The target, a DUF7281 domain-containing protein from Vibrio: MENQELFDRLDWLPASEPTSVIWYRGQLHNKLIDWLAPPQRSPFIYLFADYDGVGLNNYRRLKERLGERTTFWLMPNWRTLLTRYGQNKLWIDTAREFESFERNAGQWFEQEDELKALIQAMKRQGFALEQEAVWLNGEL

The starting design, a 71-residue minibinder: MKTLEDVIRELREEGYEVEKEENLPFMPVRGTHVIVRNLKNADEVIDAFERLLKAYRAEGKKNLALTAELQ

Predicted structure:
């Protein structure tokens, strides 16, 4: 199943559970994390962030608080989008937060195979990717 | 009881940019996507999300994608 076909069939999520997609730019405030913490807000949360140090560190903070409820969502064709539209400036500008993410990621990170692949690609190319690149899938 | 459309209208009147789209492509879930822009701080994000989520659930819907763009 190709990534685009997978997302076109998102109603296959089991049990039709309430789900929130957090498309958030900037530092994720502790107040918002605290607001999301009760499961009745949303039992499933996709974090849609920039692929940079800030977005990754926000994911770590959210994942550590909310656990299995939280997924770092990877946009369709992210490998191609990173290579074509990735930005070295964004990579450099958020490097401190990226180092904080790597230093502080817990054991949960060991199971994040696709996120590890993204991080490896980012480090290899010296690129970060803005979340708005998701719309460039329409150009592929 | 306020509908999702009522809350969206209120947020627009309060100066936020609000987009509502059904089944946006390339997203992890299908359904209603509401994007709120020009939010200034976490309290505004929480207020907007709480109002939108409450209205959405009162309508009996399950999948709502909420997006906040903080200035």
């Amino acid at each position: 199943m190709e990534n685009q076909e997978l997302f076109d069939r998102l109603d296959w999520l089991p049990a039709s559970e309430p789900t929130s997609v957090i498309w958030y730019r900037g530092q994720l405030h502790n107040k918002l994390i605290d607001w999301l913490a009760p499961p009745q807000r949303s039992p499933f949360i996709y974090l849609f962030a920039d692929y940079d140090g800030v977005g990754l560190n926000n994911y770590r903070r959210l994942k550590e608080r909310l656990g299995e409820r939280t997924t770092f969502w990877l946009m369709p064709n992210w490998r191609t989008l990173l290579t074509r539209y990735g930005q070295n400036k964004l990579w450099i500008d958020t490097a401190r937060e990226f180092e904080s993410f790597e230093r502080n990621a817990g054991q949960w990170f060991e199971q994040e195979d696709e996120l590890k692949a993204l991080i490896q690609a980012m480090k290899r190319q010296g690129f970060a990717l803005e979340q708005e690149a998701v719309w460039l899938n329409g150009e592929l | 009881m306020k509908t999702l459309e009522d809350v969206i209208r209120e947020l627009r009147e309060e100066g936020y940019e609000v987009e509502k789209e059904e089944n946006l492509p390339f997203m992890p879930v299908r359904g209603t996507h509401v994007i709120v822009r020009n939010l200034k701080n976490a309290d505004e994000v929480i207020d907007a999300f709480e109002r939108l989520l409450k209205a959405y659930r009162a309508e009996g819907k399950k999948n709502l994608a909420l997006t906040a763009e903080l200035q």

The site spanned a strand of the target, around Val21 and Trp23, a helix bearing Lys31, Leu32 and Trp35, and a patch around Trp73 and Trp135. The binder laid its third strand along that strand, its second helix against that helix, and a loop over the patch. Nothing here was measured: all structures and outcomes were computed. Each variant was made from, and compared with, the running best. Residues below are the binder's unless identified as the target's.

Met27Trp/Lys62Gln — predicted call: no real difference. In the loop, Trp27 kept target Trp135 and exchanged Trp73 and Val134 for Phe7, Trp23 and Phe48, apparently one hydrophobic seat for another. Gln62 left target Ser16 and only grazed Pro18. The starting design remained the running best.

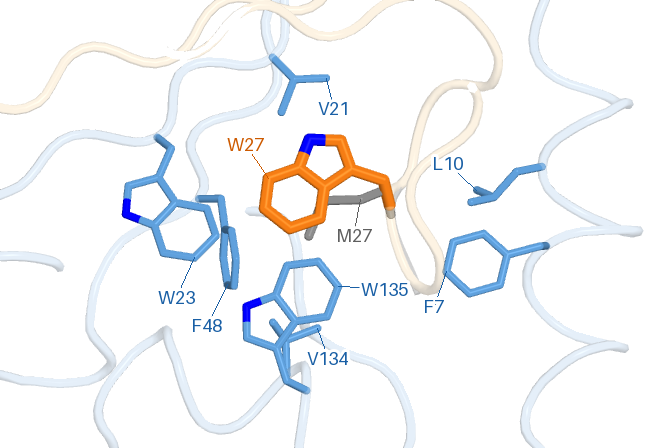
Met27Trp near target Trp23, Phe48 and Trp135, with the old side chain gray, the new orange and target residues blue. The close-ups each come from a single predicted structure, whose polar contacts are dashed; only those that persist from model to model count as bonds in the text.

What Glu50Trp/Leu64Val did, basically, was sharply reduce predicted binding. Helix residue Glu50 had rested on target Trp35, while strand residue Leu64 had only brushed the target's strand. The variant could not be placed reliably, so no new contacts explained the loss.

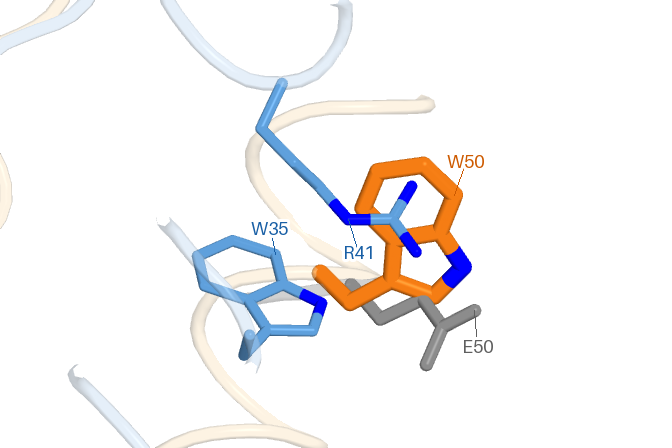
Glu50Trp with target Trp35 and Arg41.

The Leu53Phe/Glu69Ser variant was predicted to leave the binder better able to bind, and became the running best. Helix position 53 moved from target Trp35 to Arg41 and Ser42, while Ser69 gave up a salt bridge to target Arg25. Phe49 also reached target Leu32, and Leu64 formed a backbone hydrogen bond with target Val21. An aromatic face can suit arginine's flat end, though neither mutation was tested alone.

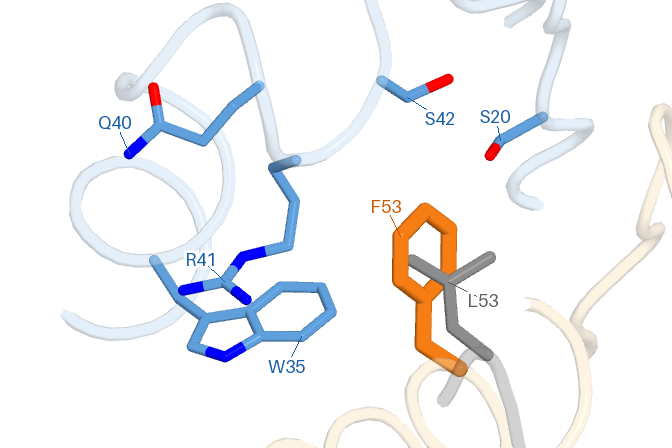
Leu53Phe with target Trp35, Arg41 and Ser42.

With Asp43Gln/Ile46Asn, the binder was expected to grip far worse. On the helix, Asp43 had formed a salt bridge with target Lys31, and Ile46 had nestled against target Lys31, Leu32 and Trp35. No trustworthy complex emerged, plausibly because neutral amides supplied neither the charge nor the hydrophobic surface.

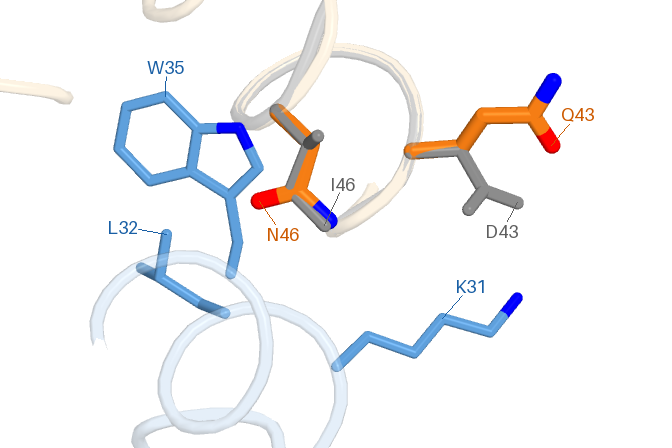
Asp43Gln/Ile46Asn laid onto the earlier design's pose, with target Lys31, Leu32 and Trp35.

Modeling suggested that, upon Met27Val/Phe53Gly, the binder lost much of its affinity. Met27 had reached target Trp23, Val134 and Trp135; the shorter valine met only Val21. Gly53 made no lasting contact, and glycine tends to weaken helices. The binder shifted, and Leu24 came off target Trp135.

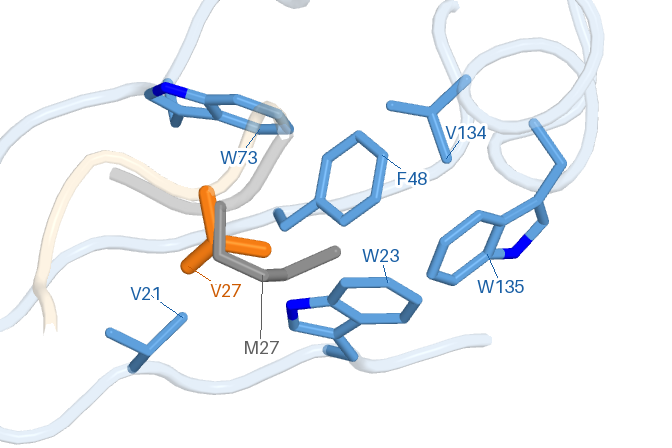
Met27Val among target Val21, Trp23, Val134 and Trp135.

Phe26Asp/Met27Phe — predicted call: much worse. Phe26 had covered target Pro76, Trp135 and Asn137, but aspartate kept only Pro76. Phe27 moved to target Val21 and Trp73, and Pro28 lost target Val21. A small, charged side chain was probably a poor cover for this largely nonpolar patch.

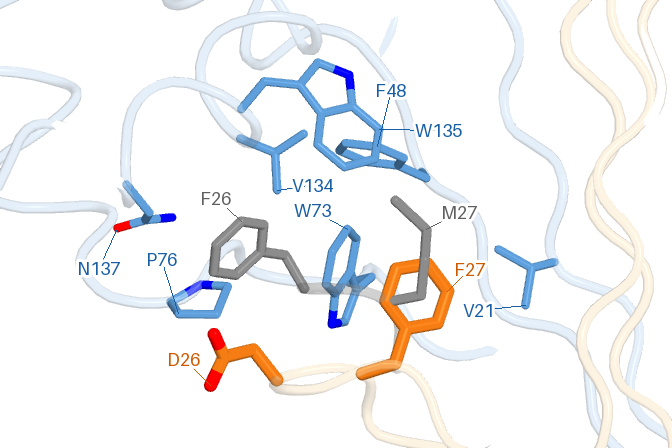
Phe26Asp/Met27Phe near target Val21, Trp73, Pro76 and Trp135.

What Pro28Tyr/Thr67Ile did, in the model, was greatly reduce binding. Pro28 had sat among target Val21, Tyr46 and Trp73, whereas tyrosine lay against Leu6, perhaps too large for the old niche. Ile67 still touched target Trp23, but neighboring Leu66 lost its backbone hydrogen bond to that residue.

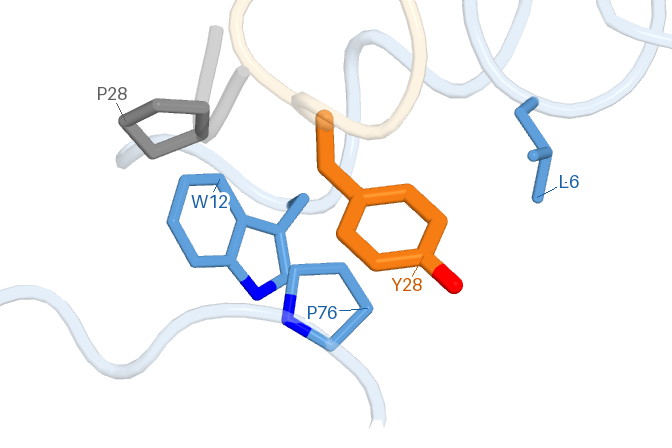
Pro28Tyr with target Leu6, Trp12 and Pro76, the old binder laid onto the new pose.

The Ala65Met/Thr67Ser variant was predicted to bind better and became the running best. Both strand positions kept their target partners, Val21 and Trp23 respectively. Elsewhere, Met27 gained target Phe48, Asn23 and Arg30 reached target Trp12, and Val29 lost target Tyr46. The pair may have helped by letting the loop settle differently.

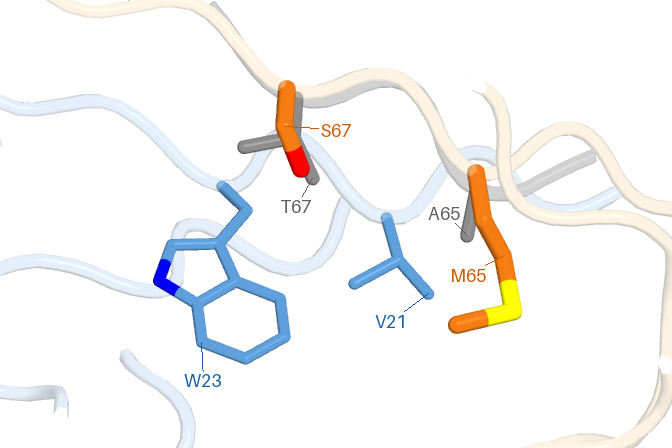
Ala65Met/Thr67Ser with target Val21 and Trp23.

With Met27Gln/Ser69Leu, the modeled grip was worse. Met27 had pressed against target Trp23, Phe48 and Val134, but glutamine only skimmed this pocket. Leu69, like serine, hardly met target Arg25. Glutamine is about as long as methionine, so its polarity was the likelier problem.

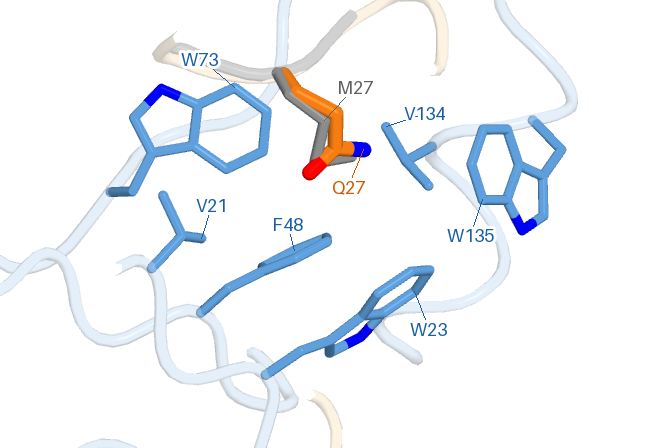
Met27Gln among target Trp23, Phe48 and Val134.

Modeling suggested that, upon Asn23Lys/Leu24Ser, the binder lost a great deal of affinity. Lys23 let go of target Trp12, and Ser24 kept little of leucine's contact with target Trp135. The binder shifted, pulling Phe26 off target Pro76 and Pro28 off target Tyr46. Leucine may have been anchoring the loop.

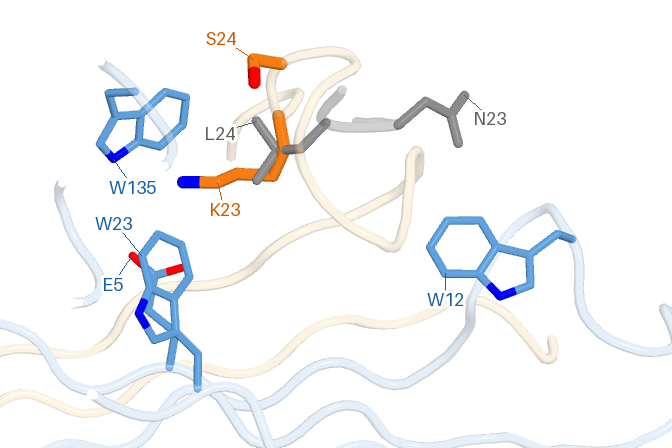
Asn23Lys/Leu24Ser with target Trp12 and Trp135.

His33Asn/Ala42Leu — predicted call: worse. In the second strand, Asn33 lost histidine's contact with target Trp23. On the helix, Leu42 reached beyond target His29 to Lys31 and Leu32, but Val45 lost target Leu32 and Ala68 lost target Tyr24. The added bulk may simply have displaced existing packing.

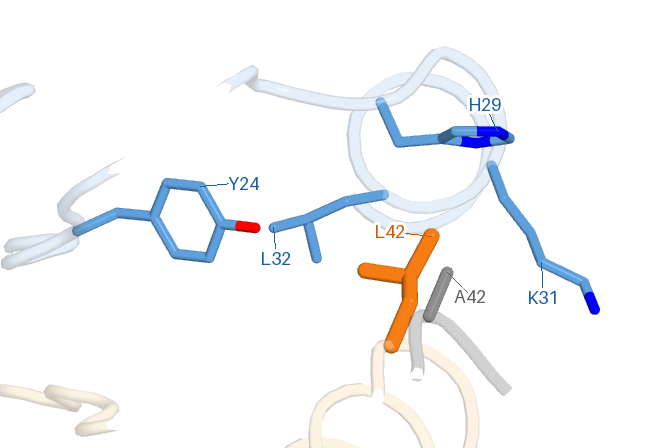
Ala42Leu with target His29, Lys31 and Leu32.

What Ile46Arg/Ser69Gln did, basically, was cut predicted binding severely. Arg46 kept target Trp35 but lost isoleucine's contacts with Lys31 and Leu32, while Gln69 only brushed target Arg25 and Gln131. A positive charge probably fitted badly between the target's leucine and lysine.

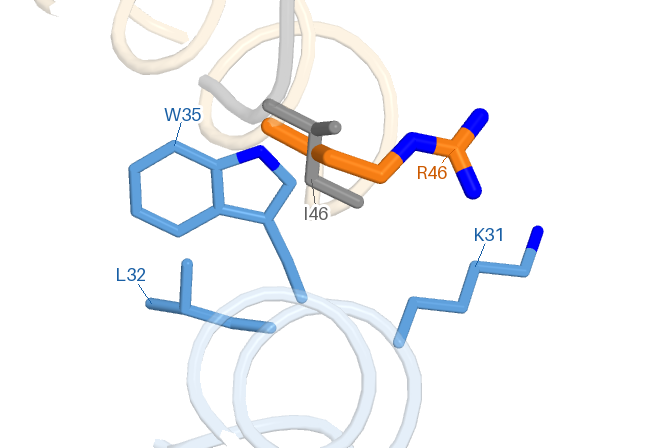
Ile46Arg with target Lys31, Leu32 and Trp35.

The Met27Phe/Arg30Pro variant was expected to leave the binder far less able to bind. Phe27 kept methionine's target partners and added Val21, Trp73 and Trp135, yet Pro30 and Asn23 both lost target Trp12. Proline may have distorted the loop, or the rigid ring may have fitted poorly; the extra contacts did not rescue the pair.

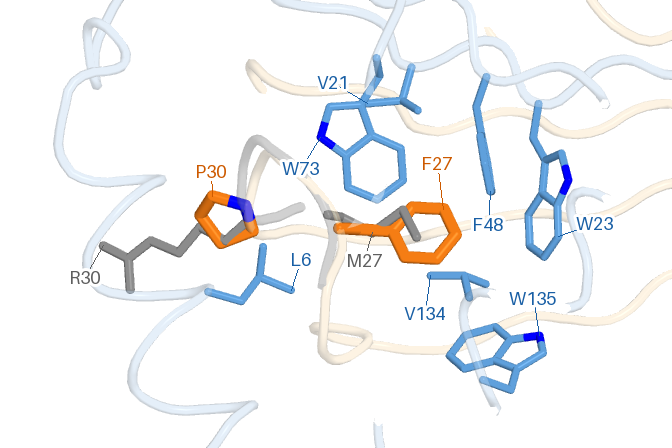
Met27Phe/Arg30Pro with target Trp23, Phe48, Trp73 and Trp135.

With Asn23Asp/Leu64Val, the predicted grip was better, and this became the running best. Asp23 gave up target Trp12. Val64 kept the backbone hydrogen bonds to target Thr19 and Val21 and added packing on Ser20, while Ser69 settled against target Arg25. Valine's preference for strands may have helped. Its presence here also pointed to Glu50Trp as the likelier cause of the earlier loss with Glu50Trp/Leu64Val.

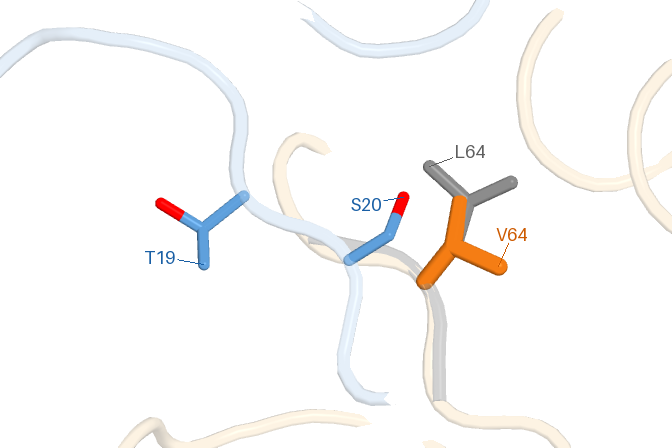
Leu64Val with target Thr19 and Ser20.

Modeling suggested that, upon Glu50Tyr/Leu66Pro, affinity fell steeply. Glu50 had made a hydrogen bond to target Trp35 and a salt bridge to Arg41; tyrosine instead lay on target Phe7 and Leu10. Pro66 lost leucine's backbone hydrogen bonds to target Val21 and Trp23. Proline lacks an amide hydrogen, so it probably disrupted the strand pairing.

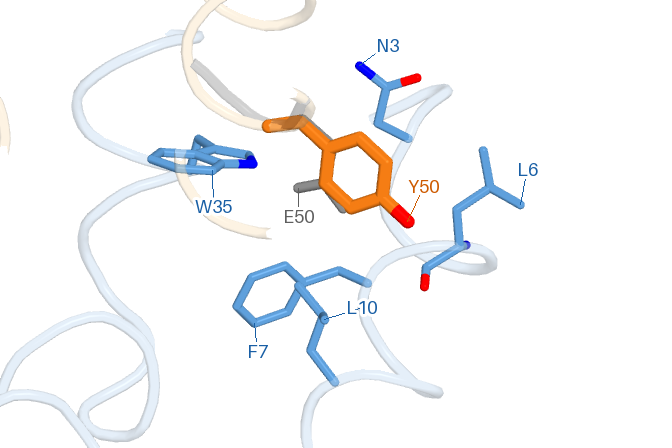
Glu50Tyr with target Phe7, Leu10 and Trp35, the old binder laid onto the new pose.

Val64Glu/Leu66Phe — predicted call: worse. Both positions kept their backbone pairing. Glu64 added hydrogen bonds to target Ser20 and Ser42, and Phe66 added packing on target Ile22 and Trp35. However, Val45 lost target Leu32 and Ser69 lost target Arg25. The cost of stripping water from glutamate, or crowding by the ring, may have outweighed the gains.

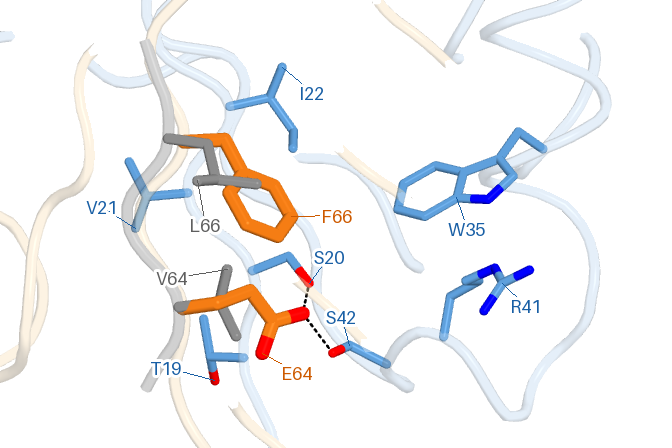
Val64Glu/Leu66Phe with target Ser20, Ile22, Trp35 and Ser42.

What Lys62Arg/Met65Trp did, according to the model, was reduce binding drastically. Loop position 62 switched its hydrogen bond from the backbone of target Ala15 to that of Ser16, and Trp65 touched target Val21 as methionine had. These small changes did not explain so large a loss.

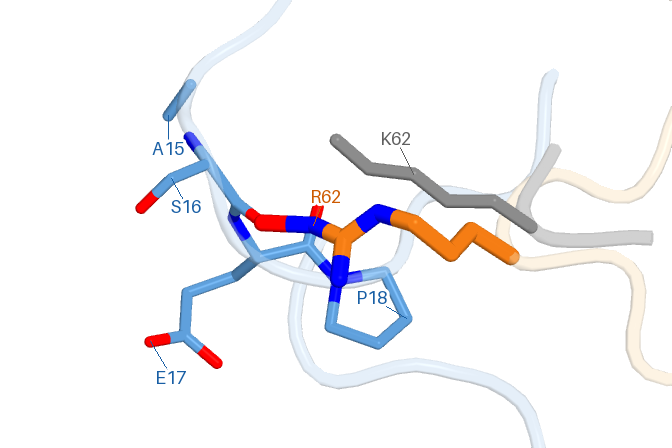
Lys62Arg with target Ala15 and Ser16.

The Phe26His/Phe49Leu variant was predicted to leave the binder much less able to bind. His26 gained a hydrogen bond to target Asp11 but lost Val134 and Trp135. On the helix, Leu49 kept target Trp35 but lost Leu32, and Ala68 also lost its backbone bond to target Arg25. The new polar contact apparently could not repay the lost packing and pairing.

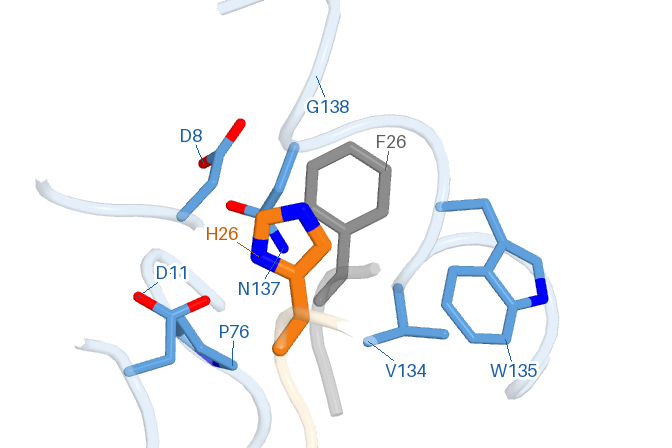
Phe26His with target Asp11, Pro76, Val134 and Trp135.

The best design overall carried Asn23Asp/Leu53Phe/Leu64Val/Ala65Met/Thr67Ser/Glu69Ser. It had a confidently modeled interface and was predicted to bind far better than the start.

Its sequence: MKTLEDVIRELREEGYEVEKEEDLPFMPVRGTHVIVRNLKNADEVIDAFERLFKAYRAEGKKNVMLSASLQ

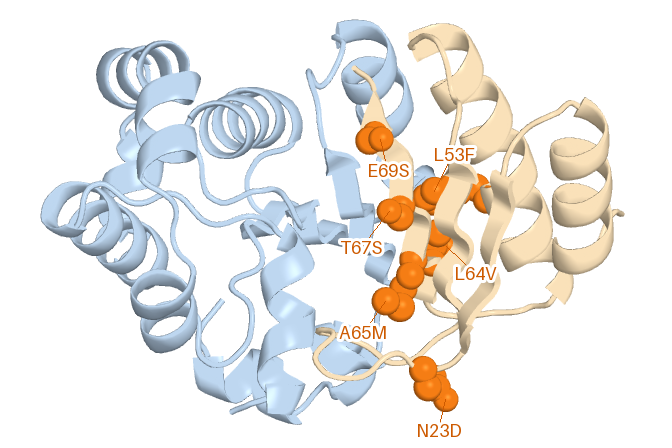
The final complex, with the target pale blue, the binder pale orange and side chains that differ from the start as orange spheres.

Because mutations came in pairs, preferences at single positions remained inferences. The predictions favored an unbroken binder strand from 64 to 70, paired with the backbone of target Thr19, Val21, Trp23 and Arg25, and carrying Val64, Met65, Leu66 and small serines at 67 and 69. Along the target's helix they favored hydrophobic Ile46 and Phe49 against Leu32 and Trp35, acidic Asp43 and Glu50 facing target Lys31 and Arg41, and aromatic Phe53 beside target Trp35 and Arg41.

In the loop, they favored Leu24 and Phe26 over target Trp135, compact Pro28 by target Tyr46 and Trp73, and flexible, nonpolar Met27 by target Phe48, although tryptophan was tolerated there in the starting design. They argued against polar replacements at 24, 26, 27 and 46, large rings at 28, 50 and 65, glycine at 53, and proline at 30 or 66. Extra contacts alone were a poor guide, especially when they came at the expense of existing packing or strand pairing.